Engineer: The surface a binder covers here is mostly β-strand, bordered by a loop rich in positive charge. It belongs to the target, a DUF4279 domain-containing protein from Paenibacillus. The binder is a nanobody, and each mutation is made on the best design so far.
Target sequence: MKKTNVMVEFIITGDELNPNMVTEKLEMIPHHNWLKGDAIPGKSLTRKDSCWIISTGYEESLDINEQLEKMINRLSKKTNVLKEIKAMYNLDFLFAIIVNVENNEKPSMYFDSRFIEFTNDIKSEFYIDLYIY
Starting nanobody: EVQLAESGGGLVEPGGSLRLSCAASGRIPRLTSFGWGRQAPGKQRELVATISFRGSTDYVDSVKGRFTISRDNAKNTVYLQMNSLKPEDTAVYYCNAEKEYGIDSGADSWGQGTQVTVSS

The two are predicted to dock like this:
């Protein structure tokens, strides 16, 4: 029987983003990345922008803050670098919060001041993909 | 998953225009890239236009300047405006949806297709 699970991803995108530069400046290894112009397997078109992604992975959870705090903790000492590269390369930042609800066991979805302040500080957006099974 | 329903195909004379529509439904990730592919008789299906969640577009050279992809996120609908149509544009046109980012990126869905025929 599957359990309710949550994944949080932090996503950096932009036409001018070099993922290797992001890795070097943040001193963080991404879980997934690509360059604008990279081939998309099985397709005739290429990636339209560059991307750099870190993730908590899917975890059993009844509280999205467990995953949000893990992500913010990874990024908390990188705020100045994040602001610098966003301005230099015109990048977009995004938190993706992916929630799979199993057996009507919904998680707590509470956005605390730490999260709100952090996302505002780096000018990041966030969104929730909520799937109910 | 994601369900895709195309409409708007038909018969048109060279130089004419058609507008294809694709209604997307089901479990659509927020960051979904949409596209249009086409398959002419005896050829492999090829993506000819894509549009990202944020509206960035890309086209193959053979349709640049003639085709325009657009999306209405509120309606989960994708459009392909095809102008200055040529006989070589004759194909079945398929709507495509692909998750843009995340560990599951690259998984895609295709619709059933709509026939476009360009002939005099």
């Amino acid at each position: 029987m599957k359990k309710t699970n949550v994944m949080v991803e932090f996503i950096i995108t932009g036409d001018e983003l070099n993922p290797n530069m992001v890795t070097e400046k943040l001193e963080m290894i991404p879980h997934h990345n690509w360059l604008k112009g990279d081939a998309i397997p099985g397709k005739s078109l290429t990636r339209k922008d560059s991307c750099w992604i870190i993730s908590t992975g899917y975890e059993e959870s009844l509280d999205i803050n467990e995953q949000l705090e893990k992500m913010i903790n990874r990024l908390s000492k990188k705020t100045n670098v994040l602001k610098e590269i966003k301005a230099m390369y015109n990048l977009d930042f995004l938190f993706a919060i992916i929630v799979n609800v199993e057996n009507n066991e919904k998680p707590s979805m509470y956005f605390d001041s730490r999260f709100i302040e952090f996302t505002n500080d780096i000018k990041s957006e966030f969104y929730i993909d909520l799937y109910i099974y | 998953e994601v369900q895709l329903a195309e409409s708007g195909g038909g018969l048109v004379e060279p130089g004419g225009s058609l507008r294809l529509s694709c209604a997307a439904s089901g479990r659509i990730p927020r960051l979904t890239s949409f596209g249009w592919g086409r398959q002419a008789p005896g050829k492999q299906r090829e993506l000819v236009a894509t549009i990202s969640f944020r509206g960035s577009t890309d086209y193959v050279d053979s349709v640049k300047g003639r085709f325009t992809i657009s999306r209405d996120n509120a309606k989960n609908t994708v459009y392909l405006q095809m102008n200055s149509l040529k006989p070589e544009d004759t194909a079945v046109y398929y709507c495509n949806a692909e998750k843009e980012y995340g560990i599951d990126s690259g998984a895609d869905s295709w619709g059933q297709g709509t026939q476009v025929t360009v002939s005099s």
What holds the two together at the start?

Analyst: Y101 in the nanobody's CDR3 sits at the center, against target residues I11, T13, W34 and C51, with a hydrogen bond to D49. Nearby, I103 meets M7. In CDR2, R54 forms a salt bridge with target E125. In CDR1, R27 lies on Y131 and Y133, while R30 and L31 cover Y127. At the loop, D108 pairs with target K43, and framework residue L47 rests on L45. Residues are numbered sequentially along each chain. Structures and effects on binding alike come from a prediction model that scores the interface; none of them is measured.

Engineer: Trial 1 combines Y59R, N96A and I103F. In the starting design Y59 has no steady contact, N96 only grazes K43, and I103 touches M7 and makes a backbone hydrogen bond to E9. How does the trio fare?

Analyst: It ranks worse, so the start remains the best design so far. The model does not place any of the new side chains reliably, so the contacts cannot explain the drop or say which mutation matters.

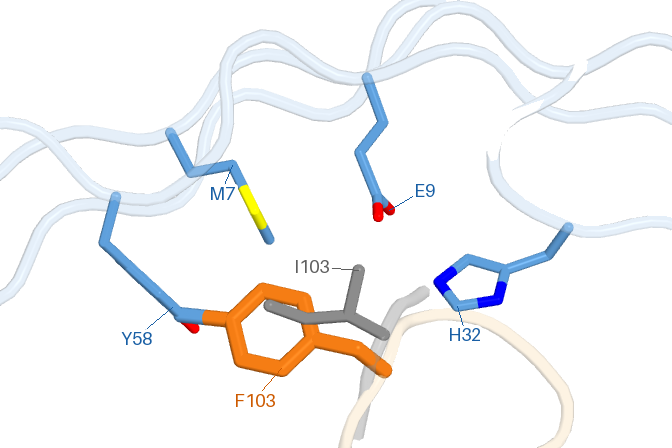
Close-up of I103F with target residues M7, E9, H32 and Y58; the old side chain is gray, the new one orange and the target's residues blue. The close-ups each come from a single predicted structure, whose polar contacts are dashed; only those that persist from model to model count as bonds in the text.

Engineer: Trial 2 is N96E alone, in CDR3. N96 makes only that slight contact with K43. Does an acid do anything here?

Analyst: N96E is computed to be strongly favorable, and it becomes the best design so far. E96 lies against K43, S44 and L45, and its side chain hydrogen-bonds to the backbone of S44 and L45. The likely reason is charge: an acid suits a loop that carries a lysine.

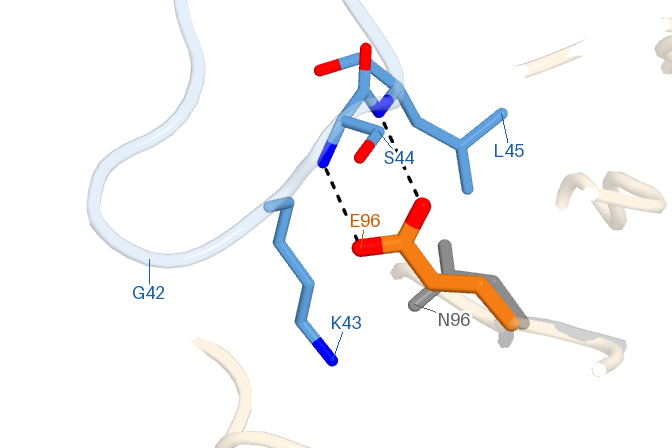
Close-up of N96E beside target residues G42, K43, S44 and L45.

Engineer: Trial 3 brings R30S, G102S and I103N together. R30 covers Y127 and makes a backbone hydrogen bond to D129. G102 has only slight contacts, and I103 reaches H31, H32 and S55, with its backbone bonded to E9.

Analyst: The set ranks better and is carried forward. S30 keeps the backbone bond to D129, and its side chain adds hydrogen bonds to D129 and to the backbone of I128. The backbone of S102 now bonds to R47, and N103 rests on H32. Small polar side chains probably suit this polar strand edge, but the trial doesn't show which of the three helps.

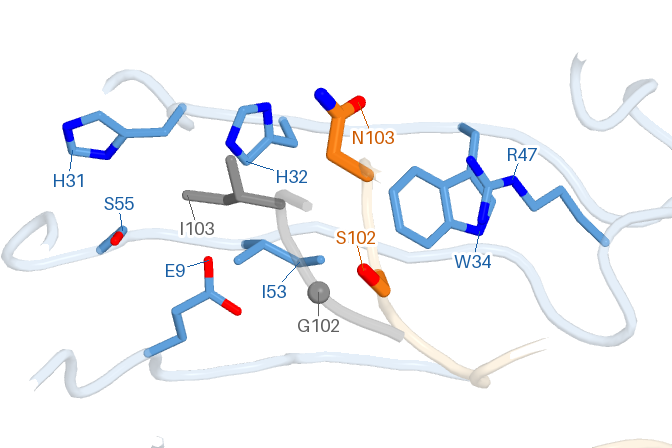
Close-up of I103N and G102S with target residues E9, H31, H32, W34, R47, I53 and S55.

Engineer: Trial 4 makes R54Y, E96P and E100Q. That touches the salt bridge from R54 to E125 and the contacts of E96 with the K43–L45 loop. E100 lies only loosely near K48 and Y127.

Analyst: This combination is expected to reduce affinity, and the best design so far stands. Y54 only skims L94 and E125, P96 keeps L45 alone, and Q100 gains a hydrogen bond to D49. Two charged contacts disappear at once, which may outweigh that gain, though the blame can't be divided.

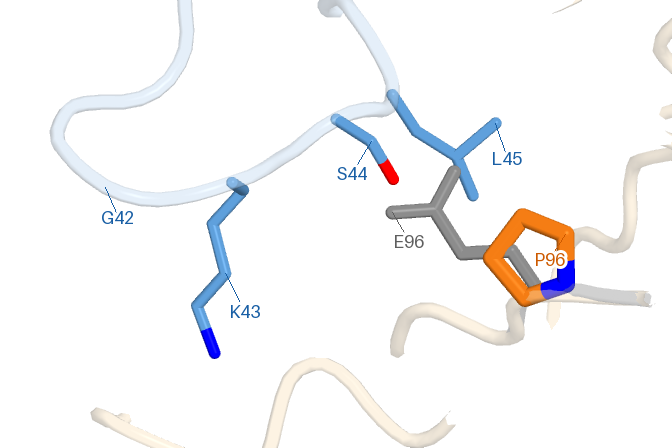
Close-up of E96P with target residues G42, K43, S44 and L45.

Engineer: Trial 5 is R54W by itself. The arginine's partner is E125, but L94 is close by and greasy. Could a large aromatic ring make up for the lost charge?

Analyst: Not according to the model: R54W ranks worse and is dropped. W54 does settle on L94, but the salt bridge is gone. Since nothing else was mutated, the inference is fairly clean: next to E125, a positive charge is worth more than extra aromatic surface.

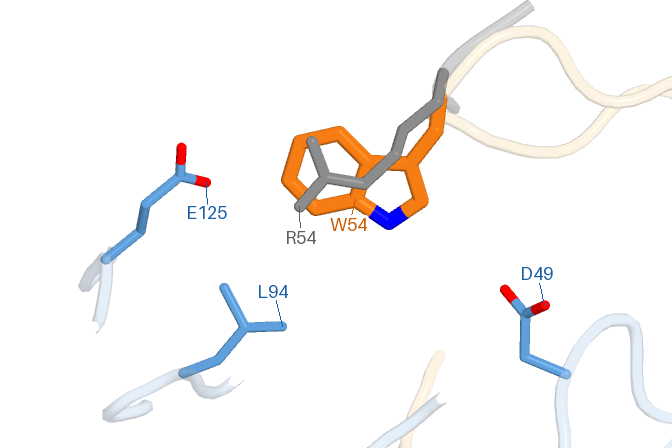
Close-up of R54W with target residues D49, L94 and E125.

Engineer: Trial 6 joins L31F, R54H and S109W. L31 covers Y127, R54 holds E125, and S109 is only loosely near K43.

Analyst: The combination is computed to be unfavorable and is not kept. F31 still covers Y127, and W109 gains no firmer hold than the serine had. H54 has no steady contact, which fits the cost of losing the charge pair with E125. Contacts made by S30, E96 and K99 weaken too, so position 54 may not be the whole story.

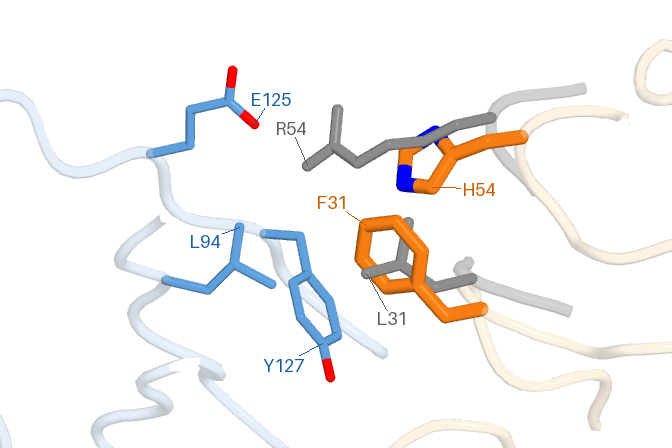
Close-up of L31F and R54H with target residues L94, E125 and Y127.

Engineer: Trial 7 takes R27V, R54H and N103A. R27 lies along Y131 and Y133, and its side chain hydrogen-bonds to the backbone of I132. R54 still pairs with E125, and N103 rests on H32.

Analyst: It ranks worse, leaving the best design so far unchanged. V27 keeps only Y131, H54 again finds no steady partner, and A103 stays on H32. Valine is shorter and cannot hydrogen-bond through its side chain, so a loss at 27 is plausible. The trial doesn't separate it from the loss at 54.

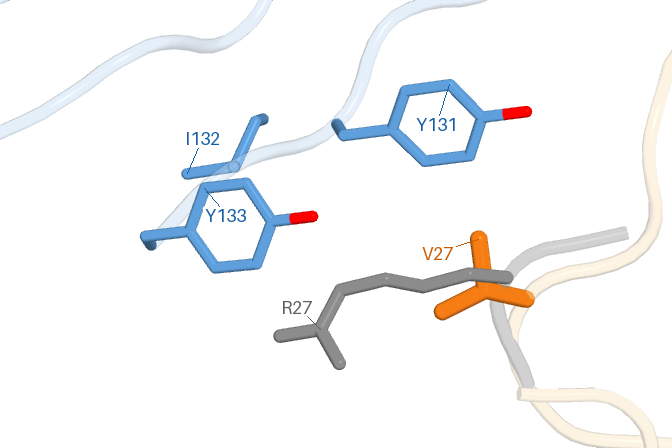
Close-up of R27V with target residues Y131, I132 and Y133.

Engineer: Trial 8 combines E96N, S102G and A107P. The first two restore starting residues, giving up E96's contacts with the loop and the S102 backbone bond to R47. A107 is only lightly in touch with K43.

Analyst: The result is about level with the best design so far, which is retained. N96 merely grazes L45, G102 loses its bond, and P107 stays lightly near G42 and K43. D108 now rests on K43, which may offset part of what is lost. E96 therefore looks less essential than it did in trial 2.

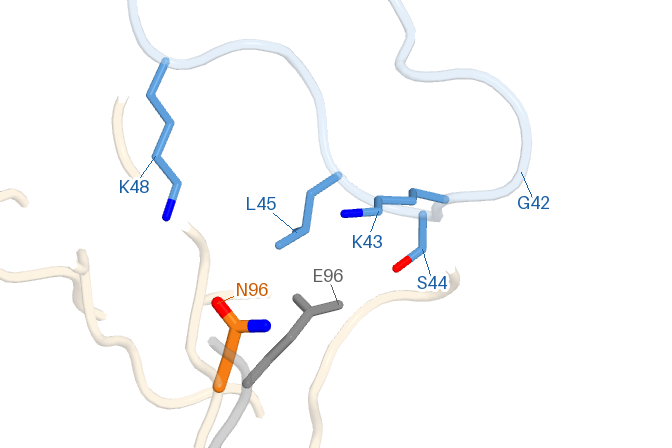
Close-up of E96N with target residues G42, K43, S44, L45 and K48.

Engineer: Trial 9 makes R54K, E96N and D104E. R54 bridges to E125, E96 holds the K43–L45 loop, and D104 has no steady contact. Can lysine stand in for arginine?

Analyst: The set ranks better and becomes the best design so far. K54 keeps the salt bridge with E125, as expected of another positive side chain. N96 only brushes L45 and K48, E104 comes lightly near I40 and K43, and N103 now also reaches W34. The improvement belongs to the three together; no single mutation can claim it.

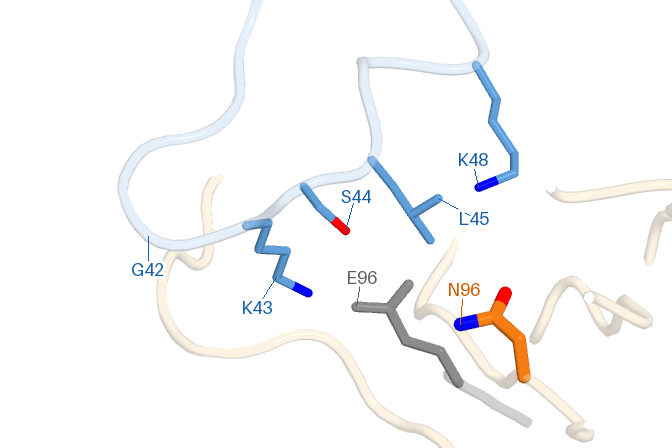
Close-up of E96N with target residues G42, K43, S44, L45 and K48.

Engineer: Trial 10 is F34Y alone, in CDR1. F34 has no steady contact with the target. Does an added hydroxyl matter?

Analyst: It is computed to be neutral, so F34 stays. Y34 doesn't reach the target either, which is probably why so little changes.

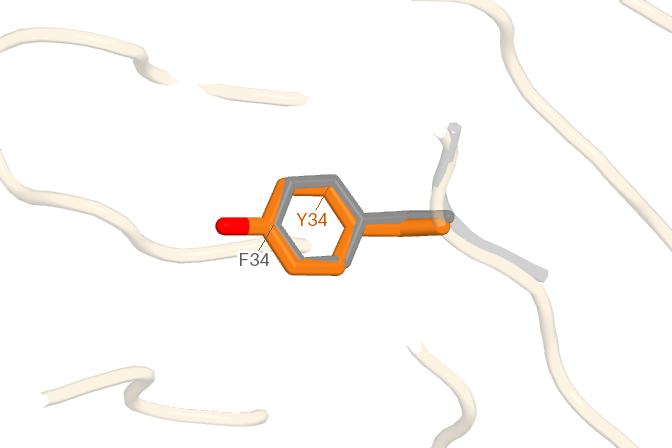
Close-up of F34Y, with no target residue near enough to be drawn.

Engineer: Trial 11 is S33Y, Y101K and S105K. S33 is just within reach of K48. Y101 sits among I11, T13, D49, C51 and L94, and S105 touches P41.

Analyst: This one is expected to reduce affinity greatly, and it is set aside. The nanobody is also modelled in a different pose, so the old and new contacts don't compare directly. There, Y33 meets R47 and D49, K101 lies near H32, W34 and I53, and K105 has no steady partner. A charged lysine is a poor replacement for an aromatic ring in a largely greasy pocket, but the other two mutations may contribute.

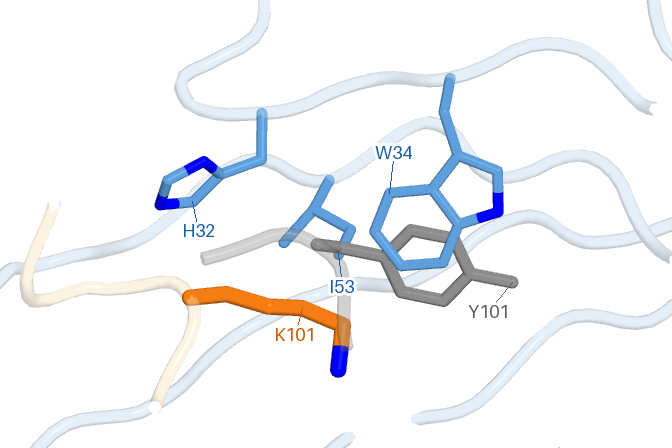
Close-up of Y101K, the old binder laid onto the new pose, with target residues H32, W34 and I53.

Engineer: Trial 12 joins S33A, S56K and A107P. S33 and A107 have only light contacts, with K48 and with G42 and K43, and S56 has none that is steady.

Analyst: It ranks about the same, so nothing is carried forward. K56 forms a salt bridge with D15, and the backbone of P107 bonds to K43, while A33 touches nothing steadily. E100 also comes close to D49, an acid near an acid, which may cancel some of the gain.

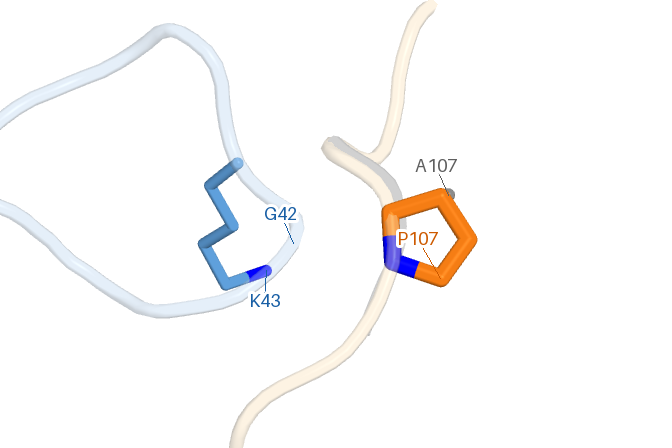
Close-up of A107P with target residues G42 and K43.

Engineer: Trial 13 keeps S33A and S56K but pairs them with F34Y. The old residues offer little here: a light touch on K48 from S33, and nothing steady from F34 or S56.

Analyst: Again there is no clear change, and the best design so far holds. K56 pairs with D15, A33 and Y34 have no steady contact, and E100 again sits near D49. A salt bridge at a protein's surface often adds little, because both charges already interact well with water.

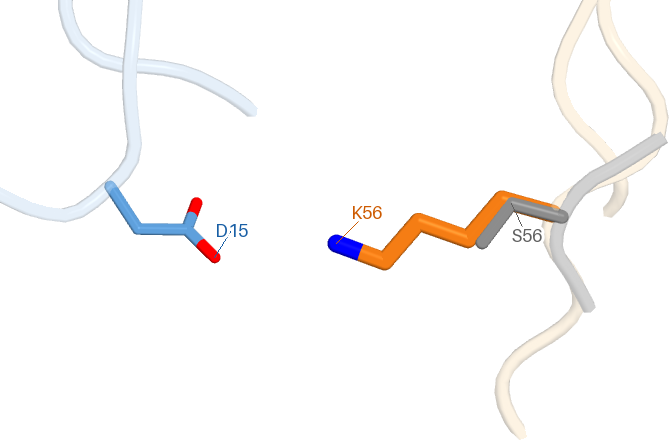
Close-up of S56K with target residue D15.

Engineer: Trial 14 makes R27K, S30R and S105Q. R27 holds Y131, Y133 and the backbone of I132. S30 bonds to I128 and D129, and S105 touches P41. Arginine at 30 is the starting residue.

Analyst: The trio ranks far worse and is rejected. None of the three new side chains is placed reliably, so the contacts don't explain the fall or show which mutation causes it.

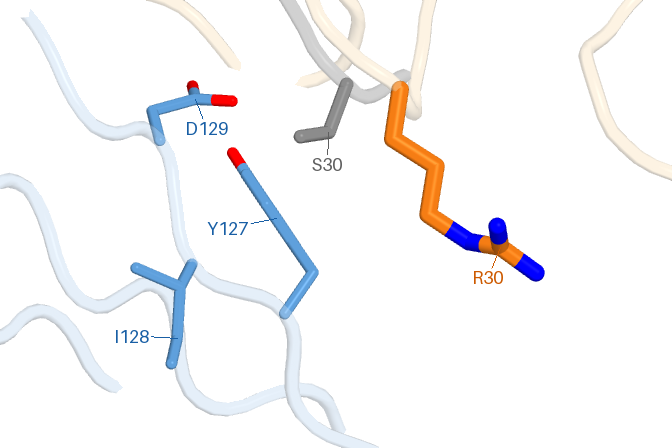
Close-up of S30R with target residues Y127, I128 and D129.

Engineer: Trial 15 tests S56K alone, from a serine with no steady contact. What does it do without companions?

Analyst: It comes out level, and S56 stays. K56 again forms the salt bridge with D15 but also lies close to K36, another positive charge. As before, the surface pairing seems to pay little.

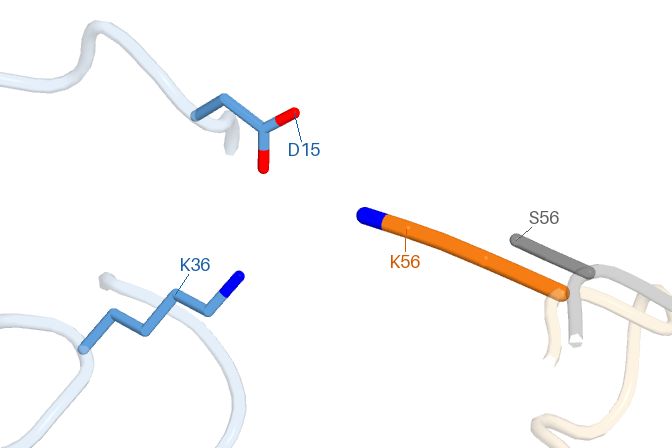
Close-up of S56K with target residues D15 and K36.

Engineer: Trial 16 is S33A alone, which removes the hydroxyl that sits near K48.

Analyst: The predicted effect is negligible, and the best design so far remains. A33 has no steady contact and E100 once more nears D49. The serine's touch was slight, so there was probably little to lose.

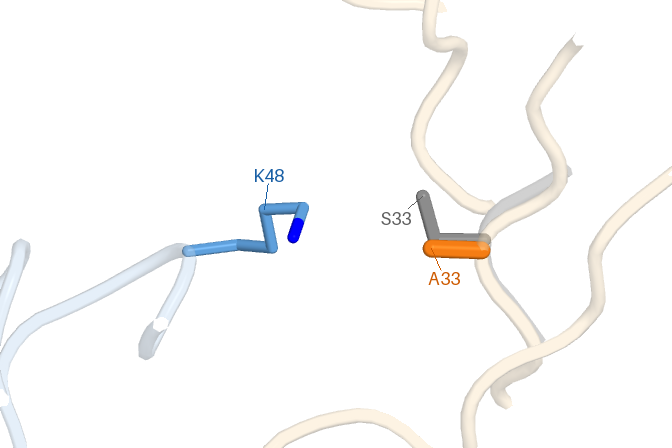
Close-up of S33A with target residue K48.

Engineer: Trial 17 isolates A107P, at a CDR3 position lightly in touch with G42 and K43.

Analyst: It too is computed to make no real difference, and A107 is kept. The backbone of P107 bonds to K43, yet the ranking hardly moves; the contacts don't say why.

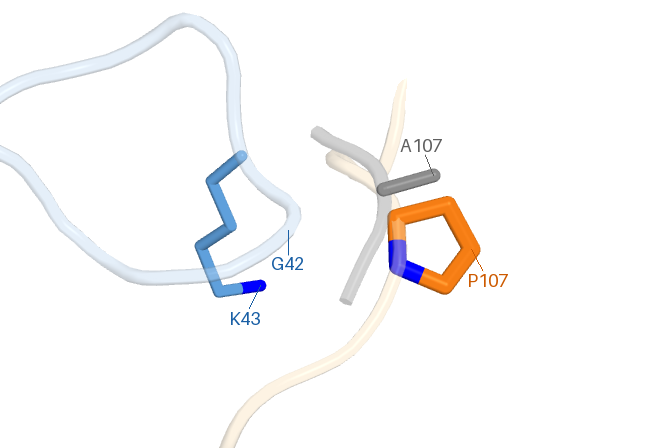
Close-up of A107P with target residues G42 and K43.

Engineer: Trial 18 is Y101I alone. Y101 touches I11, T13, D49, C51 and L94. Is a greasy side chain without the ring enough?

Analyst: Y101I is computed to be strongly unfavorable, and the tyrosine stays. I101 keeps I11 and C51 but loses T13, D49 and L94, and the salt bridge from K99 to D129 goes as well. Isoleucine is smaller and has no ring, so it probably fills the pocket less well.

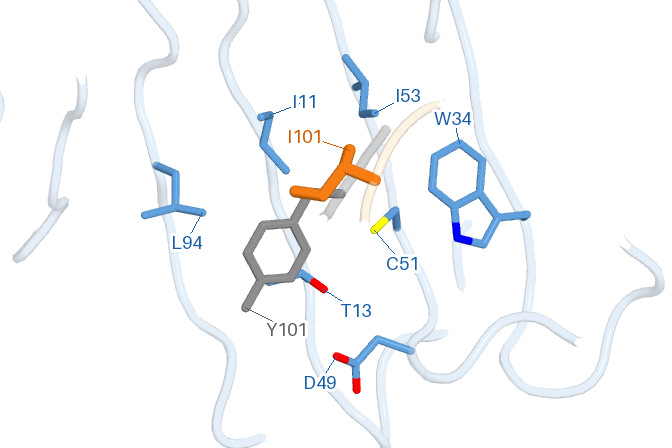
Close-up of Y101I with target residues I11, T13, W34, D49, C51, I53 and L94.

Engineer: Which design finishes on top, and how does it differ from the start?

Analyst: The design from trial 9 does, and it ranks far better than the start. It carries R30S, R54K, G102S, I103N and D104E; position 96 is back to its original asparagine. The model is moderately confident in this interface.
Final nanobody: EVQLAESGGGLVEPGGSLRLSCAASGRIPSLTSFGWGRQAPGKQRELVATISFKGSTDYVDSVKGRFTISRDNAKNTVYLQMNSLKPEDTAVYYCNAEKEYSNESGADSWGQGTQVTVSS

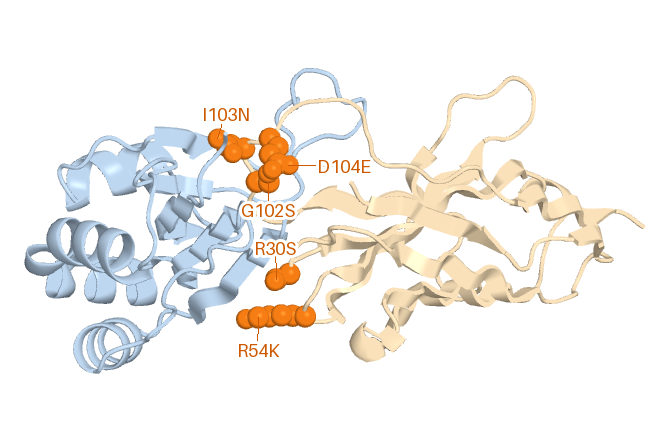
The whole final complex, target pale blue and binder pale orange, with the side chains that differ from the start as orange spheres.

Engineer: So what does this target want from a binder?

Analyst: The predictions favor a tyrosine at 101, set among I11, T13, D49, C51 and L94. Isoleucine alone costs a great deal, and lysine appears in a trial that fares just as badly. At 54 they favor a positive charge facing E125: arginine and lysine both make the salt bridge, tryptophan alone ranks worse, and tyrosine and histidine occur only in losing combinations.

Around the edges the evidence is softer. Serine at 30 and asparagine at 103 arrived in a winning group, which suggests small polar side chains near D129 and H32. Arginine at 27 seems worth keeping for Y131, Y133 and I132, since valine and lysine appear only in losing sets. Changes at S105 also occur only in sets that fall sharply, so it is safer left alone.

The K43–L45 loop favors acids, but not at one fixed position. E96 helped greatly at first, yet asparagine served later; in the final design E98 pairs with K43 and D108 rests on it, which may be why. Positions 33, 34, 56 and 107 tolerate the mutations tried on their own, with little to gain. What to avoid, on these predictions, is giving up the ring at 101 or the positive charge at 54 in exchange for new contacts elsewhere.